Designing a minibinder against a DUF5318 protein

The target is a DUF5318 domain-containing protein from Actinomycetota, possibly just one domain of it. Its binding site lies near the start of the chain, where an extended loop leads into an arginine-rich helix.

Target sequence: MPYHPGLASEDAEAGFGEVDYRLQRRRLLRDIERGIVNRDEACEIHPELLRVARNAAPHMGGSCPLCNEDELRLVAYVFGPRLGPGGKCVVSDHELQRIGRRQGHFVSYEVEVCTKCRWNYLLRRYPLH

Starting minibinder, 76 residues: MKIKKAEFVFKEQKKGYIAHEIQFYSSTDLEEKAKKLKEKFPDLIASVDVSGNTLYIQIKDDSTIEKIDDFLDSID

Computed backbone of the complex, before any changes:
Amino acid sequence: MPYHPGLASEDAEAGFGEVDYRLQRRRLLRDIERGIVNRDEACEIHPELLRVARNAAPHMGGSCPLCNEDELRLVAYVFGPRLGPGGKCVVSDHELQRIGRRQGHFVSYEVEVCTKCRWNYLLRRYPLH
Amino acid sequence: MKIKKAEFVFKEQKKGYIAHEIQFYSSTDLEEKAKKLKEKFPDLIASVDVSGNTLYIQIKDDSTIEKIDDFLDSID
Repeated sequence: MPYHPGLASEDAEAGFGEVDYRLQRRRLLRDIERGIVNRDEACEIHPELLRVARNAAPHMGGSCPLCNEDELRLVAYVFGPRLGPGGKCVVSDHELQRIGRRQGHFVSYEVEVCTKCRWNYLLRRYPLH
Repeated sequence: MKIKKAEFVFKEQKKGYIAHEIQFYSSTDLEEKAKKLKEKFPDLIASVDVSGNTLYIQIKDDSTIEKIDDFLDSID
């Protein structure tokens, strides 16, 4: 995929630096329904993400958009100073808040995962603080 | 992991608006789509920017994404 140049968010405030992916999610689901996108491609998932979702991540409520089961989990990946290039996987609000209090700029990526059918989607990106 | 780090190019980010990304299969007609979006929803959309195959749209935080998505589908 093409590289997208970034605009670094300065500090988190309501609305600044936040990206919502629900519009793209809605379009993808419609394309799957119409047969334009293969359902199996939407359920390709990194094994580590699936393991974390099954074993540690909290339920997020609502039904999976593909299989309609109440199996959606919420996993966060945080990027920032001293977290490494692959970021830190976070499944608790307490740890997320703890990271957000550290010095530096931290960004969280929220992912929904269905533990039944392996649907997974990035819901939003937002700065911590 | 399949999560891509998302980065935006903003000329100006308005307070009270949320950024959205829409990826297309090609960049064909994306500038025209961006123009049509802004013209259709001048009160709901602060900006629409094109980079590669992606539209970057700033939408009011209380707007309905369904209405905007329905319009996009109608001009595809």

At the outset, the binder's first strand pairs with the backbone of target Glu18 and Asp20, while its acidic second helix faces target Arg26, Arg30 and Arg34. Each step makes substitutions in the best binder so far, called the reference. All structures and outcomes here come from computation, and none was measured in an experiment.

1. Do Phe8Tyr and Leu72Phe together strengthen, weaken or preserve predicted binding? Result: They weaken it, by this estimate. In the reference, binder loop residue Phe8 only grazes target Gly6, Leu7, Val19 and Arg125, and Leu72 in the second helix brushes target Arg27. Both replacements are larger, but the variant cannot be placed reliably on the target, so the cause stays unclear.

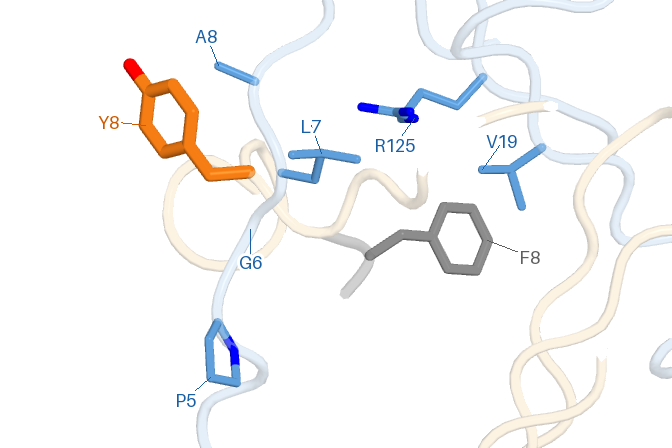
Phe8Tyr overlaid on the reference pose near target Leu7, Val19 and Arg125, with the old side chain gray, the new one orange and target residues blue. Dashes in these pictures mark polar contacts in a single prediction; the discussion ignores those that don't recur across predictions.

2. Is Glu66Ala predicted to improve on the reference? Result: No, it is roughly equal, and the reference stays. Glu66, in the binder's second helix, rests against target Arg26 and forms a salt bridge with it, whereas alanine hardly reaches it. The bridge may be dispensable because binder Asp69 and Asp70 pair with the same arginine.

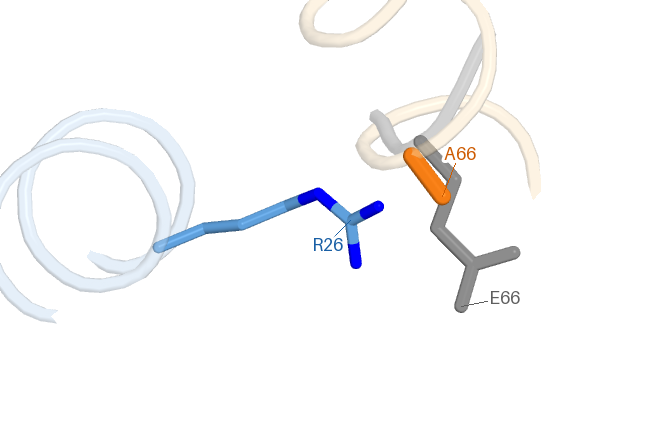
Glu66Ala beside target Arg26.

3. Does the Ala19Ser variant lose predicted affinity? Result: Yes, affinity is lost in the model. Ala19, in the binder's first strand, makes backbone hydrogen bonds with target Glu18 and Asp20 and sits against target Val19. The serine variant has no dependable bound structure. A polar hydroxyl may be a poor neighbour for that hydrophobic valine.

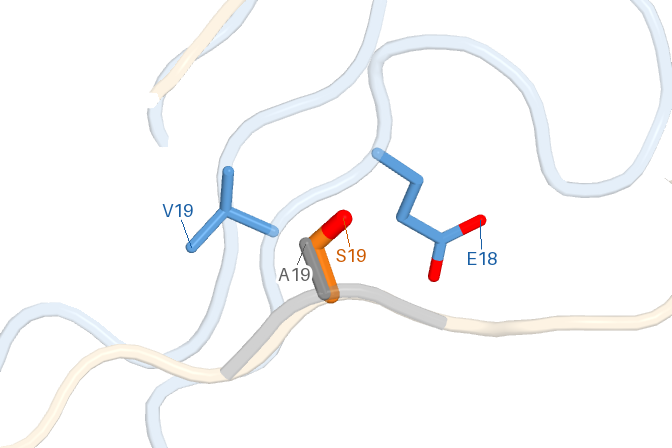
Ala19Ser overlaid on the reference pose beside target Glu18 and Val19.

4. With Ala6Val, Phe8Tyr and His20Arg, is the binder expected to become less sticky? Result: Yes, far less sticky by prediction. Binder loop residues Ala6 and Phe8 make only glancing contacts, both reaching target Arg125, while strand residue His20 lies against target Asp20. Arginine might seem a natural partner for aspartate, but no trustworthy pose emerges, and the three effects cannot be separated.

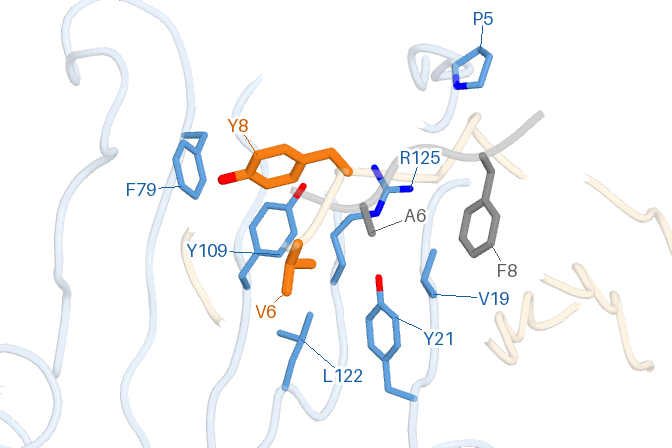
Phe8Tyr and Ala6Val overlaid on the reference pose near target Val19, Tyr21, Tyr109 and Arg125.

5. For predicted binding, is Ile65Ala an upgrade or a downgrade? Result: Neither; a sideways move that is not kept. Ile65, in the binder's second helix, touches target Arg22 and Leu23. Alanine retains the leucine contact as the binder shifts, suggesting that a large hydrophobic side chain is optional here.

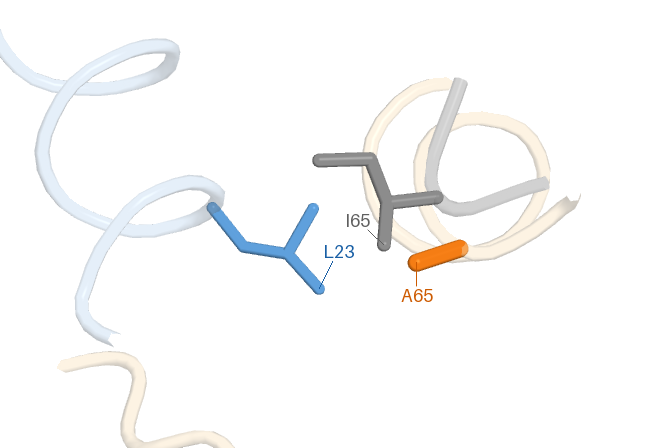
Ile65Ala beside target Leu23, with the old binder overlaid on the new pose.

6. Would Phe10Arg strengthen the binder's modelled grip? Result: Yes, it strengthens predicted binding, and this variant becomes the reference. Binder loop residue Phe10 leans on target Leu7, whereas arginine, in a shifted pose, lies against target Phe16. Its long side chain and flat, positively charged tip suit an aromatic ring, which may explain the gain.

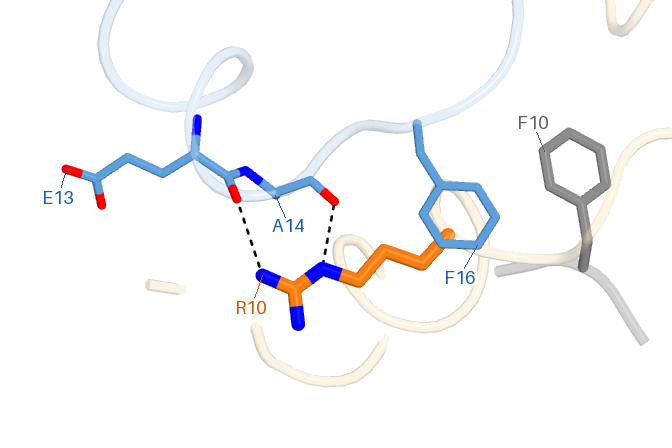
Phe10Arg near target Glu13, Ala14 and Phe16, with the old binder overlaid on the new pose.

7. Do Glu7Asn, Ile22Leu and Tyr25Val strengthen, weaken or preserve predicted binding? Result: They strengthen it, by this estimate, and all three are carried forward. In the binder's first strand, Ile22 touches target Leu23 and Arg27, while leucine touches target Leu23 and Gln24. Binder loop positions 7 and 25 have no lasting contact before or after. The pose adjusts, bringing binder Lys11, Gln13 and Ala19 against target Phe16. That packing may help, though no single substitution can be credited.

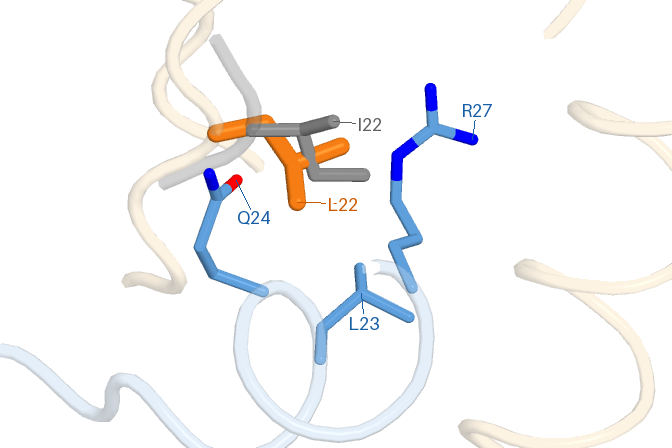
Ile22Leu among target Leu23, Gln24 and Arg27.

8. Is the variant with Lys4Ile and Glu21Phe predicted to improve on the reference? Result: No, it is roughly equal and is set aside. Binder loop position 4 trades a faint contact with target Glu10 for packing against target Tyr21. Binder strand position 21 keeps its backbone bond to target Asp20 and its contact with target Tyr21. Gains at binder Met1 may be offset by losses at Ile3, Gln13 and Ile65.

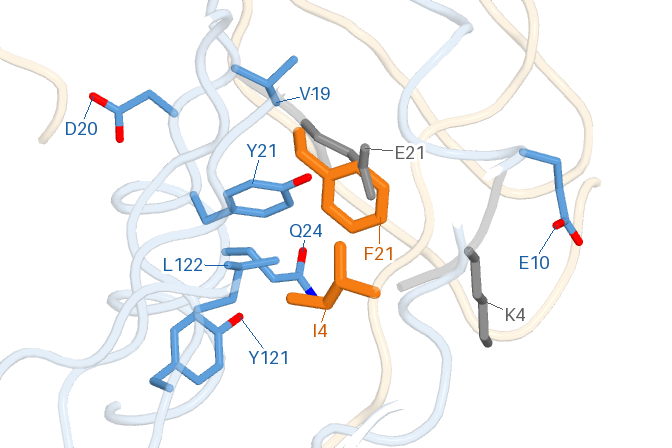
Glu21Phe and Lys4Ile near target Glu10, Asp20 and Tyr21.

9. Does the Lys2Val variant lose predicted affinity? Result: No, computed affinity is about preserved, and the reference stands. Binder loop residue Lys2 only skims target Pro5, Gly6 and Leu7, and valine finds no steady partner. Although the pose moves and some packing elsewhere lapses, this lysine appears to contribute little.

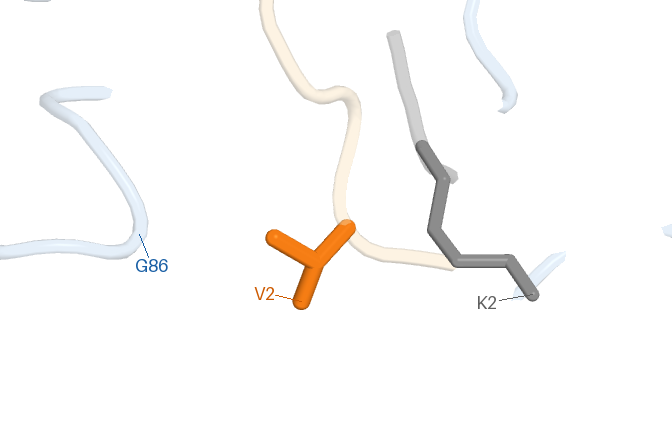
Lys2Val with target Gly86, the old binder overlaid on the new pose.

10. With Ile3Tyr and Ile59Phe, is the binder expected to become less sticky? Result: Yes, much less sticky in the model. Binder loop residue Ile3 nestles against target Phe79 and Tyr109, but tyrosine meets target His59 instead. In the binder's third strand, position 59 loses its slight contact with target Leu23. The shifted binder also drops the hydrogen bond from its Gln13 to the backbone of target Glu18. Either bulky ring could be disturbing the fit.

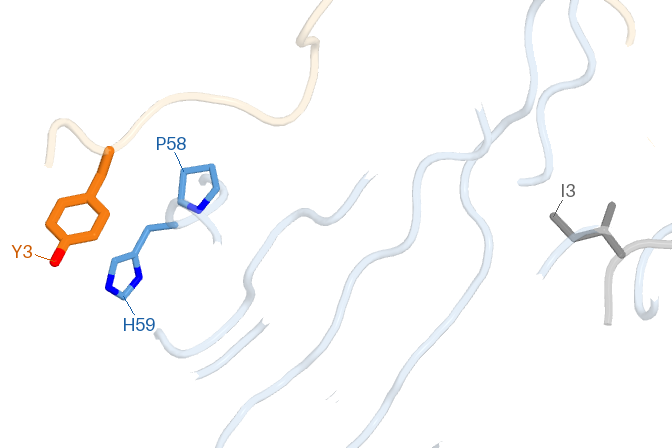
Ile3Tyr near target Pro58 and His59, with the old binder overlaid on the new pose.

11. For predicted binding, is Glu66Tyr an upgrade or a downgrade? Result: A downgrade. Tyrosine on the binder's helix still lies against target Arg26 but cannot form the salt bridge. Since alanine is tolerated in step 2, lost charge alone is an unlikely explanation. The ring's bulk may instead drive the accompanying shift, in which binder Lys11, Tyr56 and Asp69 lose packing contacts.

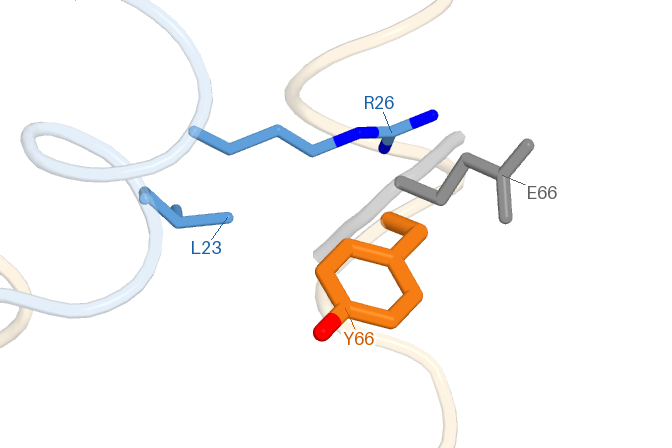
Glu66Tyr beside target Leu23 and Arg26.

12. Would Leu22Ala and Val25Lys strengthen the modelled grip? Result: Yes, predicted binding strengthens, and both enter the reference. Binder position 22 moves from target Leu23 and Gln24 to Arg27, and the new loop lysine just reaches target Ile36. Binder Ala19 regains its backbone bond to target Glu18 and its packing against Val19, while binder His20 gains a hydrogen bond to the backbone of target Asp20. Some other contacts go, including binder Glu21's backbone bond. The smaller side chain may let the strand settle better, but its effect is not isolated.

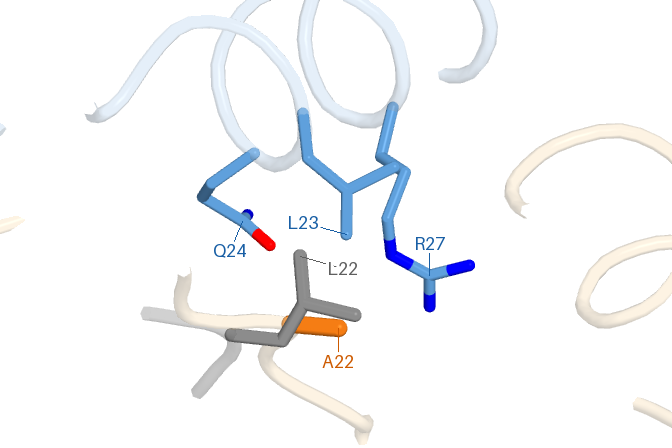
Leu22Ala among target Leu23, Gln24 and Arg27.

13. Do His20Phe and Gln23Glu strengthen, weaken or preserve predicted binding? Result: They weaken it greatly, by this estimate. Both sit in the binder's first strand. Phenylalanine keeps histidine's contact with target Leu23 but loses the hydrogen bond and packing with target Asp20. Binder Gln23 has backbone hydrogen bonds with target Gln24 and Arg27, whereas glutamate holds no stable contact. The binder adopts a different pose, perhaps because two polar anchors change together.

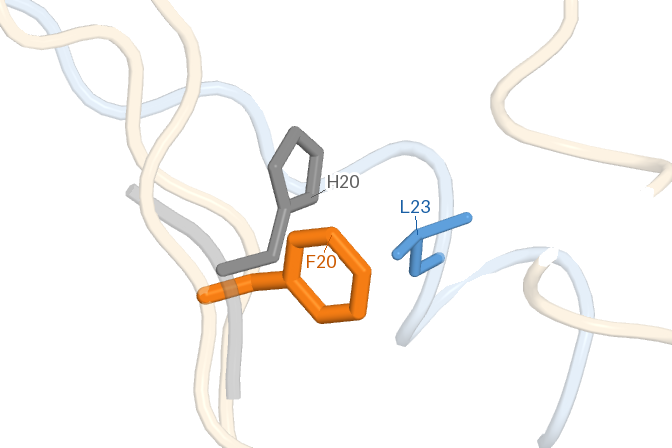
His20Phe beside target Leu23, with the old binder overlaid on the new pose.

14. Is the variant with Ala19Ile and His20Phe predicted to improve on the reference? Result: No, it is a long way backward. Isoleucine touches target Phe16 as well as Val19, but loses alanine's backbone bond to target Glu18. Phenylalanine keeps histidine's packing without its hydrogen bond, and binder Asp69 and Asp70 lose salt bridges to target Arg27 and Arg26, respectively. Added hydrophobic surface apparently fails to repay these polar losses.

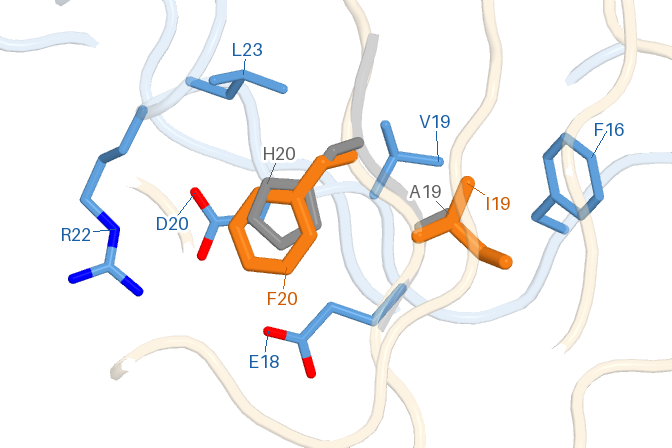
Ala19Ile and His20Phe near target Phe16, Glu18, Val19, Asp20 and Leu23.

15. Does the variant with Ala22Leu, Gln23Glu and Lys33Thr lose predicted affinity? Result: Yes, computed affinity falls. Leucine leaves target Arg27 for Leu23 and Gln24. Glutamate keeps the backbone hydrogen bonds this time but no longer rests against target Gln24, and position 33, in the binder's first helix, stays out of contact. Binder His20's hydrogen bond and Ala19's packing disappear, which suggests a partial reversal of step 12.

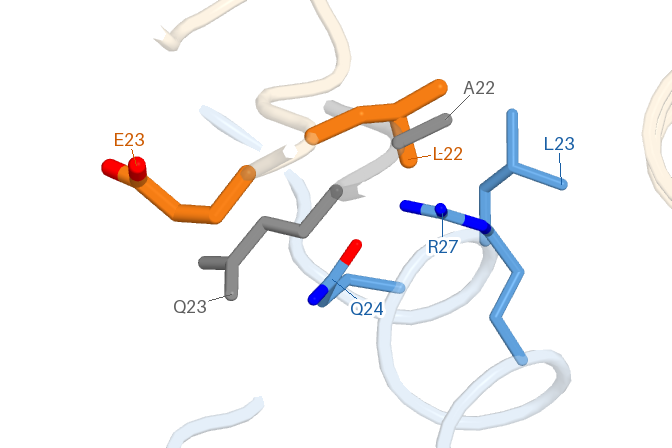
Ala22Leu and Gln23Glu beside target Leu23, Gln24 and Arg27.

16. With His20Phe alone, is the binder expected to become less sticky? Result: Yes, less sticky by prediction. The new ring still contacts target Asp20 and Leu23, but it has no nitrogen to hydrogen-bond with the target backbone. The pose shifts, and binder Asp69 and Asp70 again lose salt bridges. With the substitution isolated, histidine's polar ring looks valuable here.

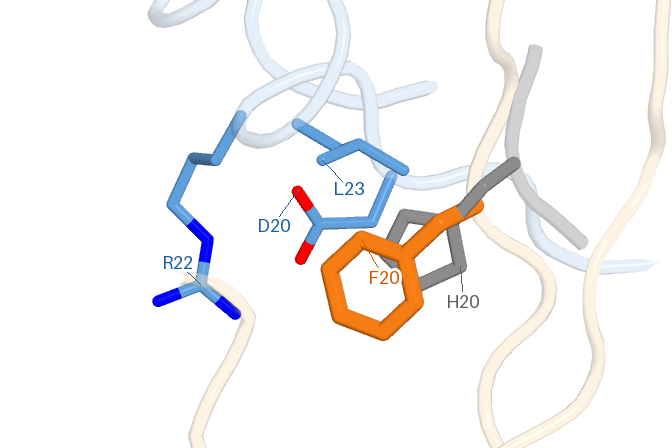
His20Phe near target Asp20, Arg22 and Leu23.

17. For predicted binding, are Ala19Ile and Glu66Lys together an upgrade or a downgrade? Result: A downgrade. Isoleucine preserves alanine's backbone bonds and its contact with target Val19, though neighbouring binder His20 loses its hydrogen bond. Lysine still touches target Arg26 but brings a positive charge close to it, and binder Asp70 loses its bridge to that arginine. Repulsion and strand crowding are both plausible causes.

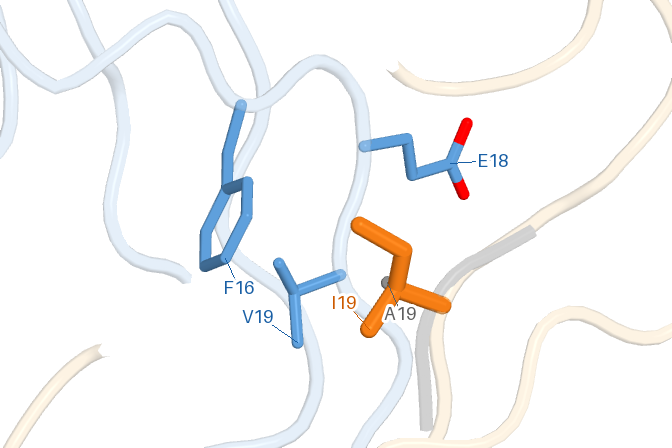
Ala19Ile beside target Phe16, Glu18 and Val19.

18. Would Ala19Ile, His20Phe and Thr28Val strengthen the modelled grip? Result: No, they weaken the predicted grip sharply. Binder position 19 keeps its backbone bond to target Asp20 but lets go of target Glu18 and Val19. Phenylalanine again packs without a hydrogen bond, while binder loop position 28 has no steady contact in either form. The resemblance to step 14 points toward the two strand substitutions.

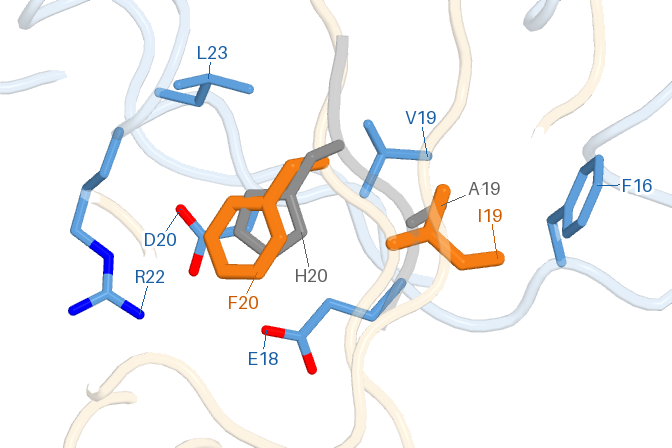
Ala19Ile and His20Phe with target Glu18, Val19, Asp20 and Leu23.

The best design overall comes from step 12. It differs from the start by Glu7Asn, Phe10Arg, Ile22Ala and Tyr25Lys, is predicted to bind far better, and has a confidently modelled interface.

Final sequence: MKIKKANFVRKEQKKGYIAHEAQFKSSTDLEEKAKKLKEKFPDLIASVDVSGNTLYIQIKDDSTIEKIDDFLDSID

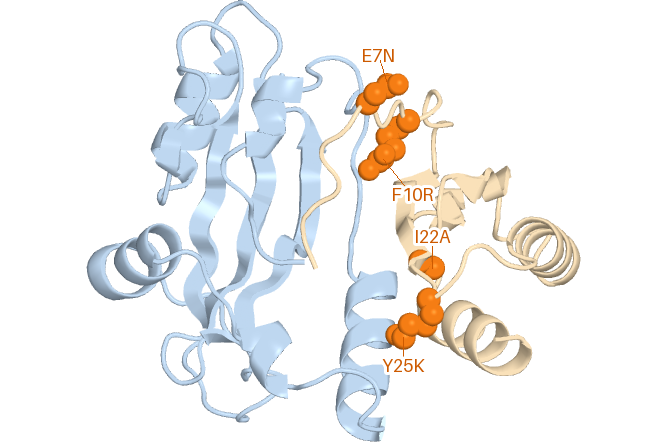
The final complex, with the target pale blue, the binder pale orange and side chains that differ from the start as orange spheres.

The predictions favor a binder whose first strand lies along the target from Glu18 to Arg27. On that strand they favor a small, nonpolar Ala19 against target Val19, a His20 that hydrogen-bonds to the backbone of target Asp20, and a neutral Gln23 beside target Gln24. A small residue at binder position 22 also looks useful, although positions 22 and 23 change only alongside others. Arginine at binder position 10 is the only gain traced to a single substitution, yet its contact with target Phe16 is not a steady part of the final interface.

The predictions also favor keeping the second helix acidic, with binder Asp69, Asp70 and Asp73 meeting target Arg26, Arg27, Arg30 and Arg34. This rests on modelled contacts, as those aspartates are never substituted. Binder positions 65 and 66 each tolerate alanine.

They disfavor serine at binder position 19, phenylalanine at 20 and tyrosine at 66, each tested alone. Combined substitutions also count, less certainly, against isoleucine at 19, glutamate at 23, lysine at 66, and added bulk at 3, 8 or 59. Overall, they favor preserving the strand's hydrogen bonds and the helix's charge pairing over adding hydrophobic bulk.